Tuning a minibinder against an SRPBCC family protein

The target is an SRPBCC family protein from Actinomycetota.

Target sequence: MSEWTVSVTRDIAADSSAIYDLIADITRMGEWSPENTACAWKDGFDNPVVGAEWVGENVNGEFEWQTEGRITEAERGQVFAFDAKVGDFVFSKWRYEFEPIDGGTRVTEHTLDLRPEKVKAMGLKMSGIEDRDARNRETMEATLAALALAAER

Starting binder: VGVEDLSEEDRWAHEWFKANADFMSGPIIEEILASLDDDLLDLLEKALPRRYLPHFRRVRRARRRRQ

Predicted structure:
């Protein structure tokens, strides 16, 4: 059994597949995320299938760092999930869940922080973010709000 | 001492630093390096390109002065 570190939910007035298609195209992540400004598929990948990998660029003010992503679940309009990693070390897991409701879709975004304490301390120095969980809640809410704006057009 | 002799936590730190060194400024690199024990510091120095060597030298020099 695992517990998510942070979960956020938003009701979006759009079809679940439409919202899914926006977030599953990781090359558009910079349109939604205030922190993850650009993603590019690694060589040999060009679409959001399980096992597909990318490199993401992240910023916080003057701080910049890279992370990698690998898709672990890709059920269009239902679930989109990926590992955030460096090489073979998965440092967090991310999962989008899509639930049909009257007038739209209830979208839940989850993250699970797997980092040991020493890695968290390095992450603070590298990113300037003292409270990673609070920052994740903020950026996850901002991401869902941006998706809503795009999908509800 | 090899990477396989590091604790799991230090192996994570080793890989994380290697992956992100090119994105960090010199001051940030040195702040992180200054917090590491000698074994991890030595292994990172061997794993990183030689252009990072001045940072390791400065951190070690500063460590001696604080003694």
């Amino acid at each position: 059994m695992s517990e998510w570190t942070v979960s956020v939910t938003r009701d979006i007035a759009a079809d679940s597949s439409a919202i899914y298609d926006l977030i599953a195209d990781i090359t558009r992540m910079g349109e939604w995320s205030p922190e993850n400004t650009a993603c590019a598929w690694k060589d040999g990948f060009d679409n959001p299938v399980v096992g597909a990998e990318w490199v993401g660029e992240n910023v916080n003010g003057e701080f910049e760092w890279q992370t990698e992503g690998r898709i672990t679940e890709a059920e269009r309009g239902q679930v989109f999930a990926f590992d955030a990693k460096v090489g073979d070390f998965v440092f967090s897991k991310w999962r989008y869940e899509f639930e049909p409701i009257d007038g739209g879709t209830r979208v839940t975004e989850h993250t699970l922080d797997l980092r040991p304490e020493k890695v968290k301390a390095m992450g603070l120095k590298m990113s300037g973010i003292e409270d990673r969980d609070a920052r994740n809640r903020e950026t996850m809410e901002a991401t869902l709000a941006a998706l809503a704006l795009a999908a509800e057009r | 001492v090899g990477v396989e002799d590091l604790s799991e936590e230090d192996r994570w730190a080793h890989e994380w630093f290697k992956a992100n060194a090119d994105f960090m400024s010199g001051p940030i690199i040195e702040e992180i390096l200054a917090s590491l024990d000698d074994d991890l510091l030595d292994l990172l120095e061997k794993a990183l390109p030689r252009r990072y060597l001045p940072h390791f030298r400065r951190v070690r020099r500063a460590r001696r002065r604080r003694q």

Every structure and outcome here is a computer prediction, and none has been measured in a laboratory.

What happens when the binder changes from E to D at position 9 and W to F at position 16? The candidate ranks level with the starting design, which remains the incumbent. The shorter D9 loses its hydrogen bond to the backbone of target K118, while F16 trades the target's T67 and F91 for M122.

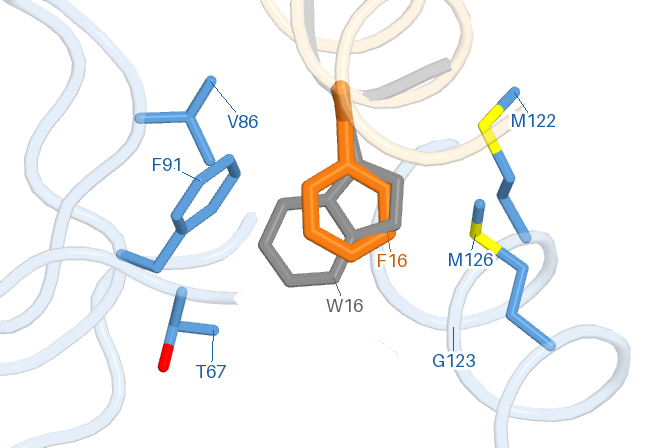
W to F at position 16, with the old side chain gray, the new one orange, and target residues including V86, F91 and M126 blue. These views use one predicted model apiece and draw its polar contacts as dashes; the discussion ignores those that don't recur across predictions.

What about E to Q at position 15 with I to L at position 28? The ranking hardly moves, so neither is kept. Q15 touches target V86 as well as F89, and L28 shifts from target F63 to K125, which binder E31 no longer rests against.

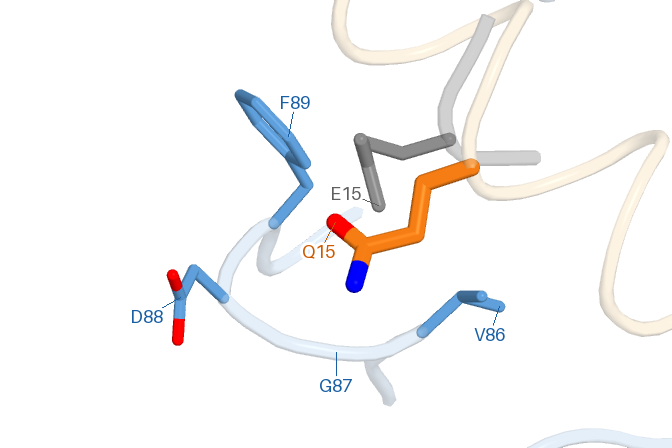
E to Q at position 15, near target V86 and F89.

How do W to F at position 12 and F to R at position 23 fare? This candidate outperforms the incumbent in silico and replaces it. The smaller F12 ring still meets the target's hydrophobic F89, F91 and V119. R23 keeps the old contacts along a target strand and adds a salt bridge to E57. Either mutation could be responsible.

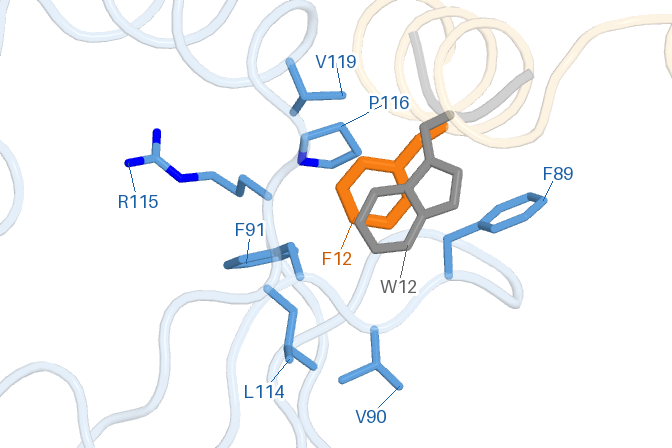
W to F at position 12, near target F89, F91 and V119.

What comes of D to S at position 10, R to Q at position 11 and R to A at position 66? Together they are computed to be favorable, and all are carried forward. S10 hydrogen-bonds to target K118, whose salt bridge passes from binder D10 to D37, and binder E9 regains a backbone bond to that lysine. Q11 still touches target F89, while position 66 makes no lasting contact.

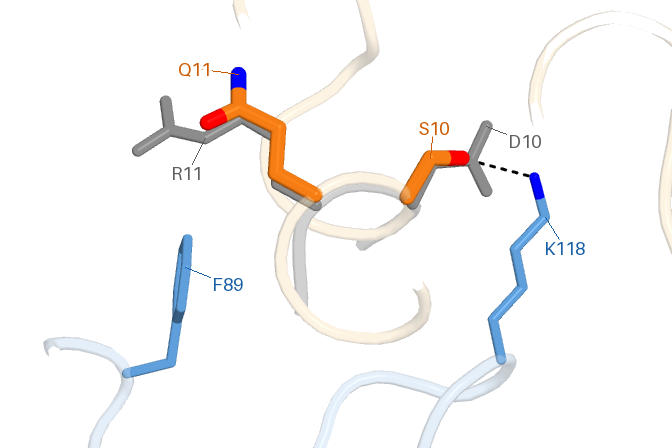
D to S at position 10 and R to Q at position 11, with target F89 and K118.

Does N to Q at position 20 make a difference? It is computed to be neutral, and the incumbent stays. Both amides lie against the target's W65 and M126 and hydrogen-bond to the backbone of its Q66, so the extra length seems tolerated.

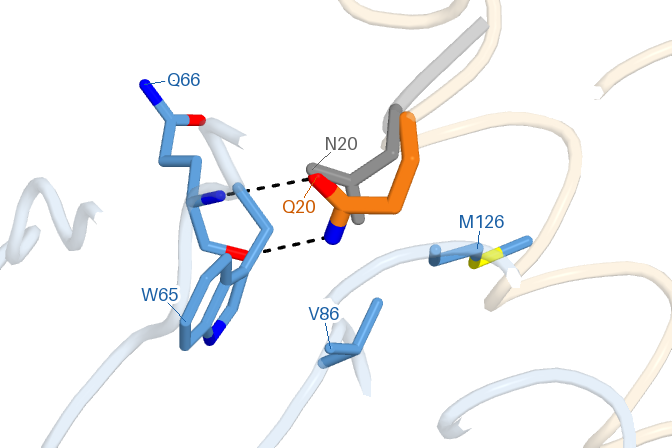
N to Q at position 20, near target W65, Q66 and M126.

And M to L at position 24, in a binder loop? The candidate ranks lower and is dropped. Methionine rests against target M126, which the branched leucine only grazes, perhaps for lack of reach. Binder E9 and S10 also lose their hydrogen bonds to target K118.

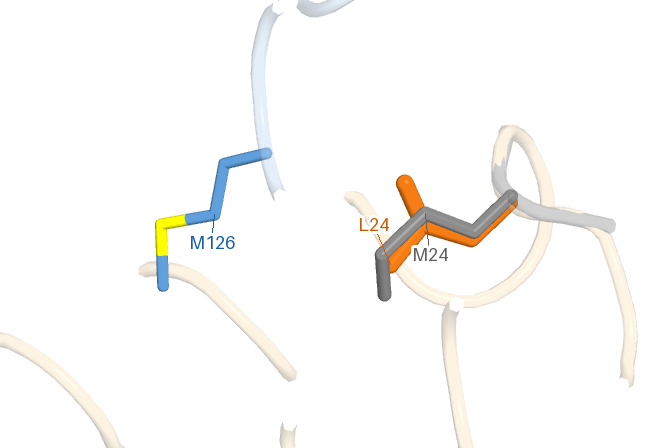
M to L at position 24, beside target M126.

What does W to I at position 16 do? It ranks far higher, giving a new incumbent. From the binder's first helix, I16 keeps the target's F91, M122 and M126, gives up T67 and V86, and reaches V119. Binder A13 now meets target K118 too. A compact aliphatic side chain may let the helix settle better than a bulky ring does.

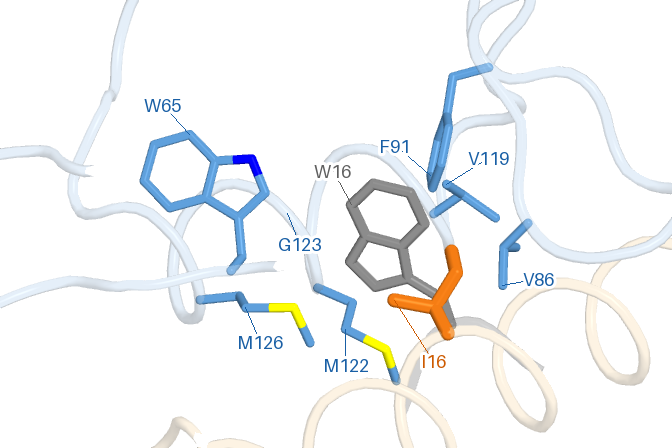
W to I at position 16, among target F91, V119, M122 and M126.

How about E to Q at position 9? This underperforms by a wide margin in silico, so E9 stays. Glutamate hydrogen-bonds to the backbone of target E117 and K118, whereas glutamine bonds only to K118. These residues begin a target helix, where exposed backbone NH groups would suit a negative charge. The earlier, tolerated D9 kept that charge, though it came with another mutation.

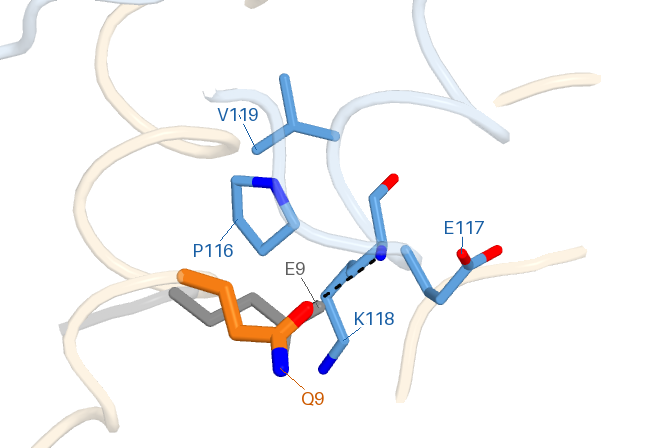
E to Q at position 9, near target P116, E117 and K118.

Where do I to L at position 16 and S to D at position 35 lead? The pair ranks higher and joins the incumbent. L16 keeps the hydrophobic contacts except target V119. Where serine only brushed target K125, D35 forms a salt bridge, and binder E31 adds a backbone hydrogen bond to the same lysine. The charge pairing is a plausible cause, but the mutations are not tested separately.

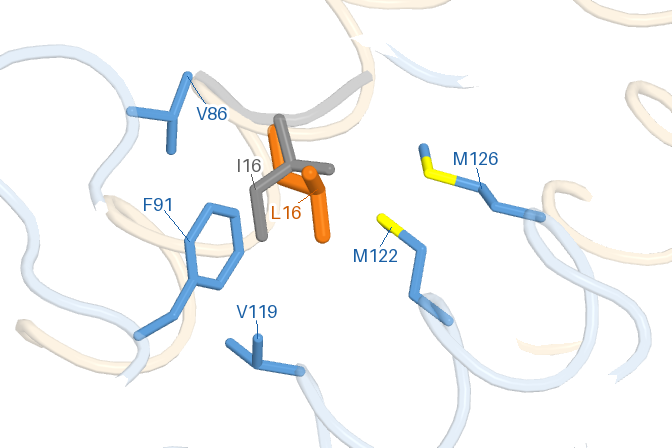
I to L at position 16, among target F91, M122 and M126.

What follows from F to M at position 12 with L to Y at position 16? The result is roughly a tie, leaving the incumbent in place. M12 loses the target's V86, V90 and V119, while the larger Y16 picks up V86, V119 and G123, possibly compensating.

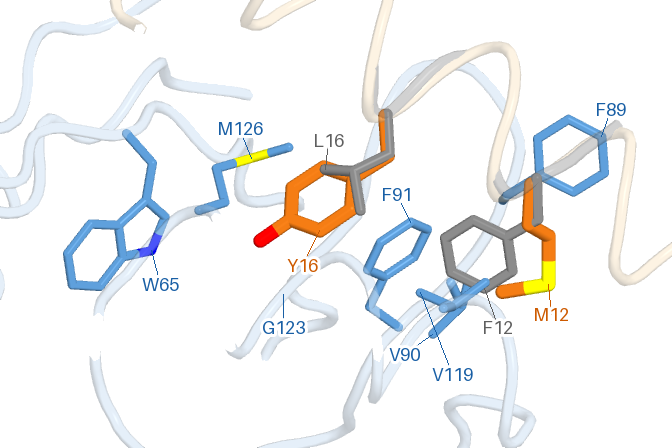
L to Y at position 16 and F to M at position 12, near target F89, F91 and V119.

How does a candidate do with F to K at position 12, N to Q at position 20 and R to H at position 23? It is computed to be unfavorable and is set aside. Charged K12 retains only F89 and P116 of the target's hydrophobic patch, and H23 lacks the salt bridge to target E57. Q20 was neutral alone, which points toward the other mutations.

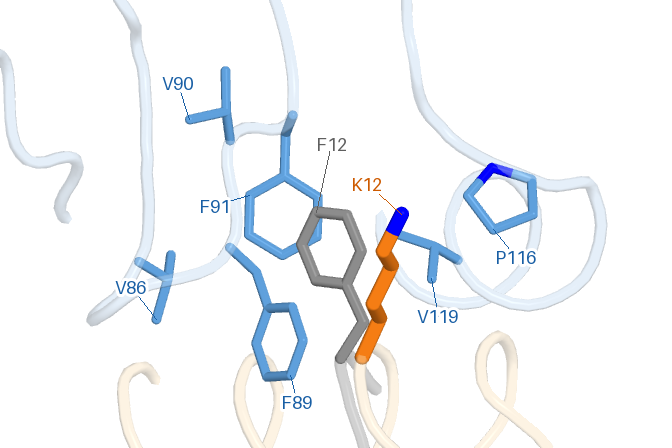
F to K at position 12, near target F89, F91 and P116.

What of F to I at position 12, R to M at position 23 and D to Q at position 37? The combination ranks below the incumbent. I12 misses the target's V86, V90 and F91, M23 cannot pair with its E57, and Q37 offers target K118 a hydrogen bond in place of a salt bridge. Any of these losses might matter.

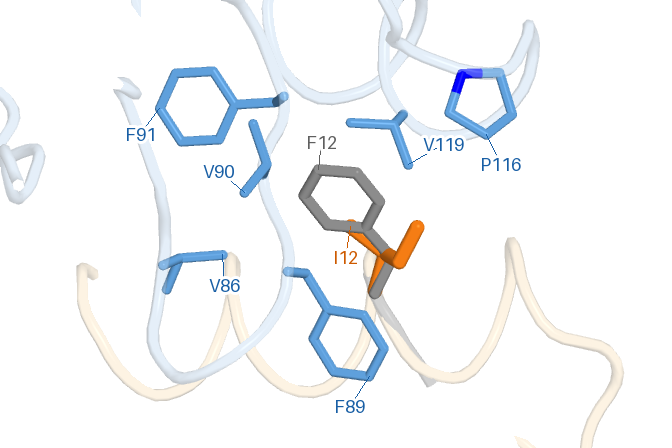
F to I at position 12, near target F89, P116 and V119.

What is the effect of I to P at position 32 with D to G at position 35? The candidate ranks far lower and is discarded. P32 loses target M122, and G35 gives up the salt bridge to target K125. Proline and glycine also tend to destabilize helices, and both fall in the binder's second helix.

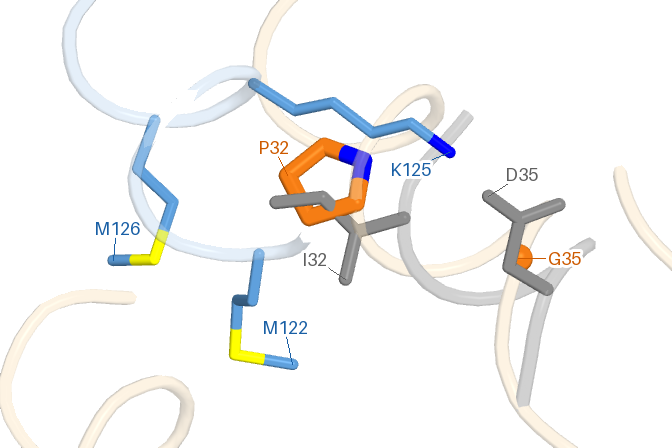
I to P at position 32 and D to G at position 35, with target M122, K125 and M126.

In that same helix, how do I to V at position 28 and E to D at position 30 compare? They rank about even with the incumbent and are not adopted. The shorter V28 only skims target F63, suggesting that this contact matters little, and position 30 has no consistent target partner either way.

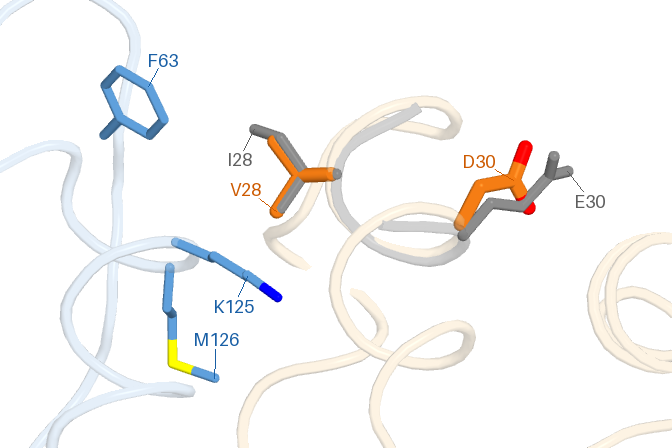
I to V at position 28 and E to D at position 30, with target F63, K125 and M126.

What happens with D to I at position 35? It is computed to be strongly unfavorable, so D35 remains. Isoleucine finds the target's A121 and M122 but forfeits the K125 salt bridge, and binder E9, S10 and A13 lose contacts with target E117 or K118. Hydrophobic contact appears a poor substitute for charge here.

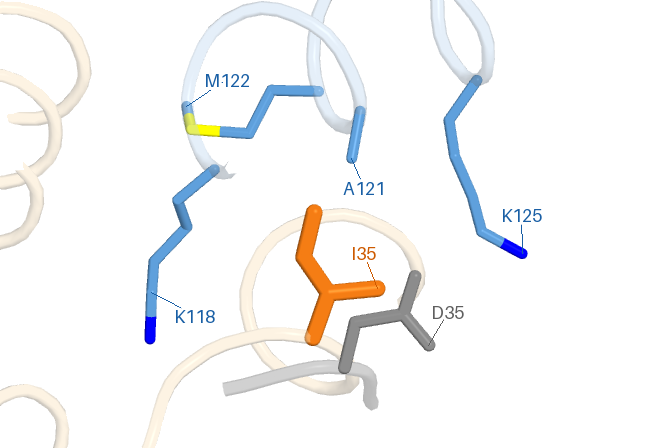
D to I at position 35, near target A121, M122 and K125.

Does A to L at position 13 shift the ranking? Not appreciably, and alanine is retained. Leucine adds contact with target V119, but binder E9, S10 and D37 lose polar links to target E117 or K118, so gain and loss may cancel.

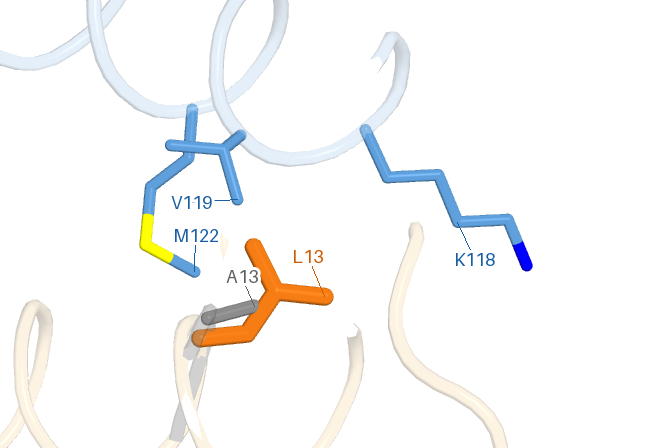
A to L at position 13, near target K118, V119 and M122.

How do F to S at position 12, N to S at position 20 and R to M at position 23 perform? In silico they underperform heavily, and the incumbent stands. Small, polar S12 touches only target F89, S20 loses the backbone bond to target Q66, and M23 loses target E57 and W65. Contacts thin along the first helix, with no single mutation clearly to blame.

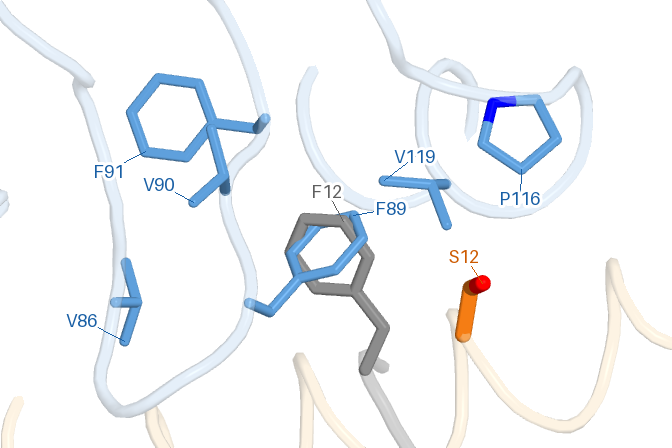
F to S at position 12, near target V86, F89 and F91.

What results from Q to I at position 11, F to M at position 12 and M to I at position 24? This candidate ranks far below the incumbent. I11 and I24 keep their target partners, F89 and M126, but binder I32 loses M126. M12 again sheds the target's V86, V90 and V119, now without Y16 alongside. The contacts do not fully explain so large a drop.

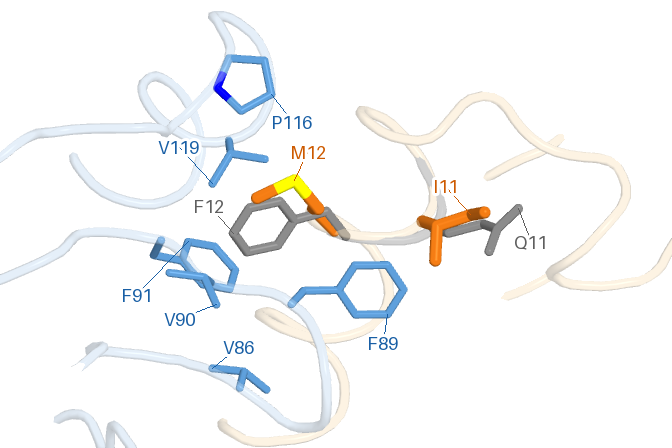
F to M at position 12 and Q to I at position 11, near target F89, F91 and P116.

The best design overall is therefore the incumbent carrying S10, Q11, F12, L16, R23, D35 and A66. It ranks far higher than the start, and its interface is predicted with confidence.

Final binder: VGVEDLSEESQFAHELFKANADRMSGPIIEEILADLDDDLLDLLEKALPRRYLPHFRRVRRARRRAQ

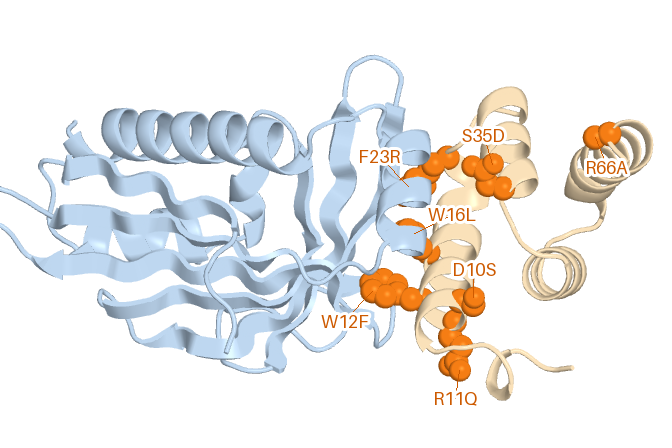
The final complex, with the target pale blue, the binder pale orange and side chains that differ from the start as orange spheres.

Against this target, the predictions favor a hydrophobic center of moderate bulk: phenylalanine at binder position 12 against the target's F89, F91 and V119, and leucine or isoleucine at position 16 against its F91, M122 and M126. Binder M24 and I32 also cover target M126, and an amide at position 20 reaches the backbone of target Q66.

Around that center, they favor complementary charge. The clearest cases are binder E9 at the start of the target helix and D35 opposite target K125. Binder R23 and D37, paired with target E57 and K118, have support only from combined mutations. The predictions argue against tryptophan at position 16, leucine at 24 and removing the charge at 9 or 35, and, less certainly, against polar residues at 12 and helix breakers at 32 and 35.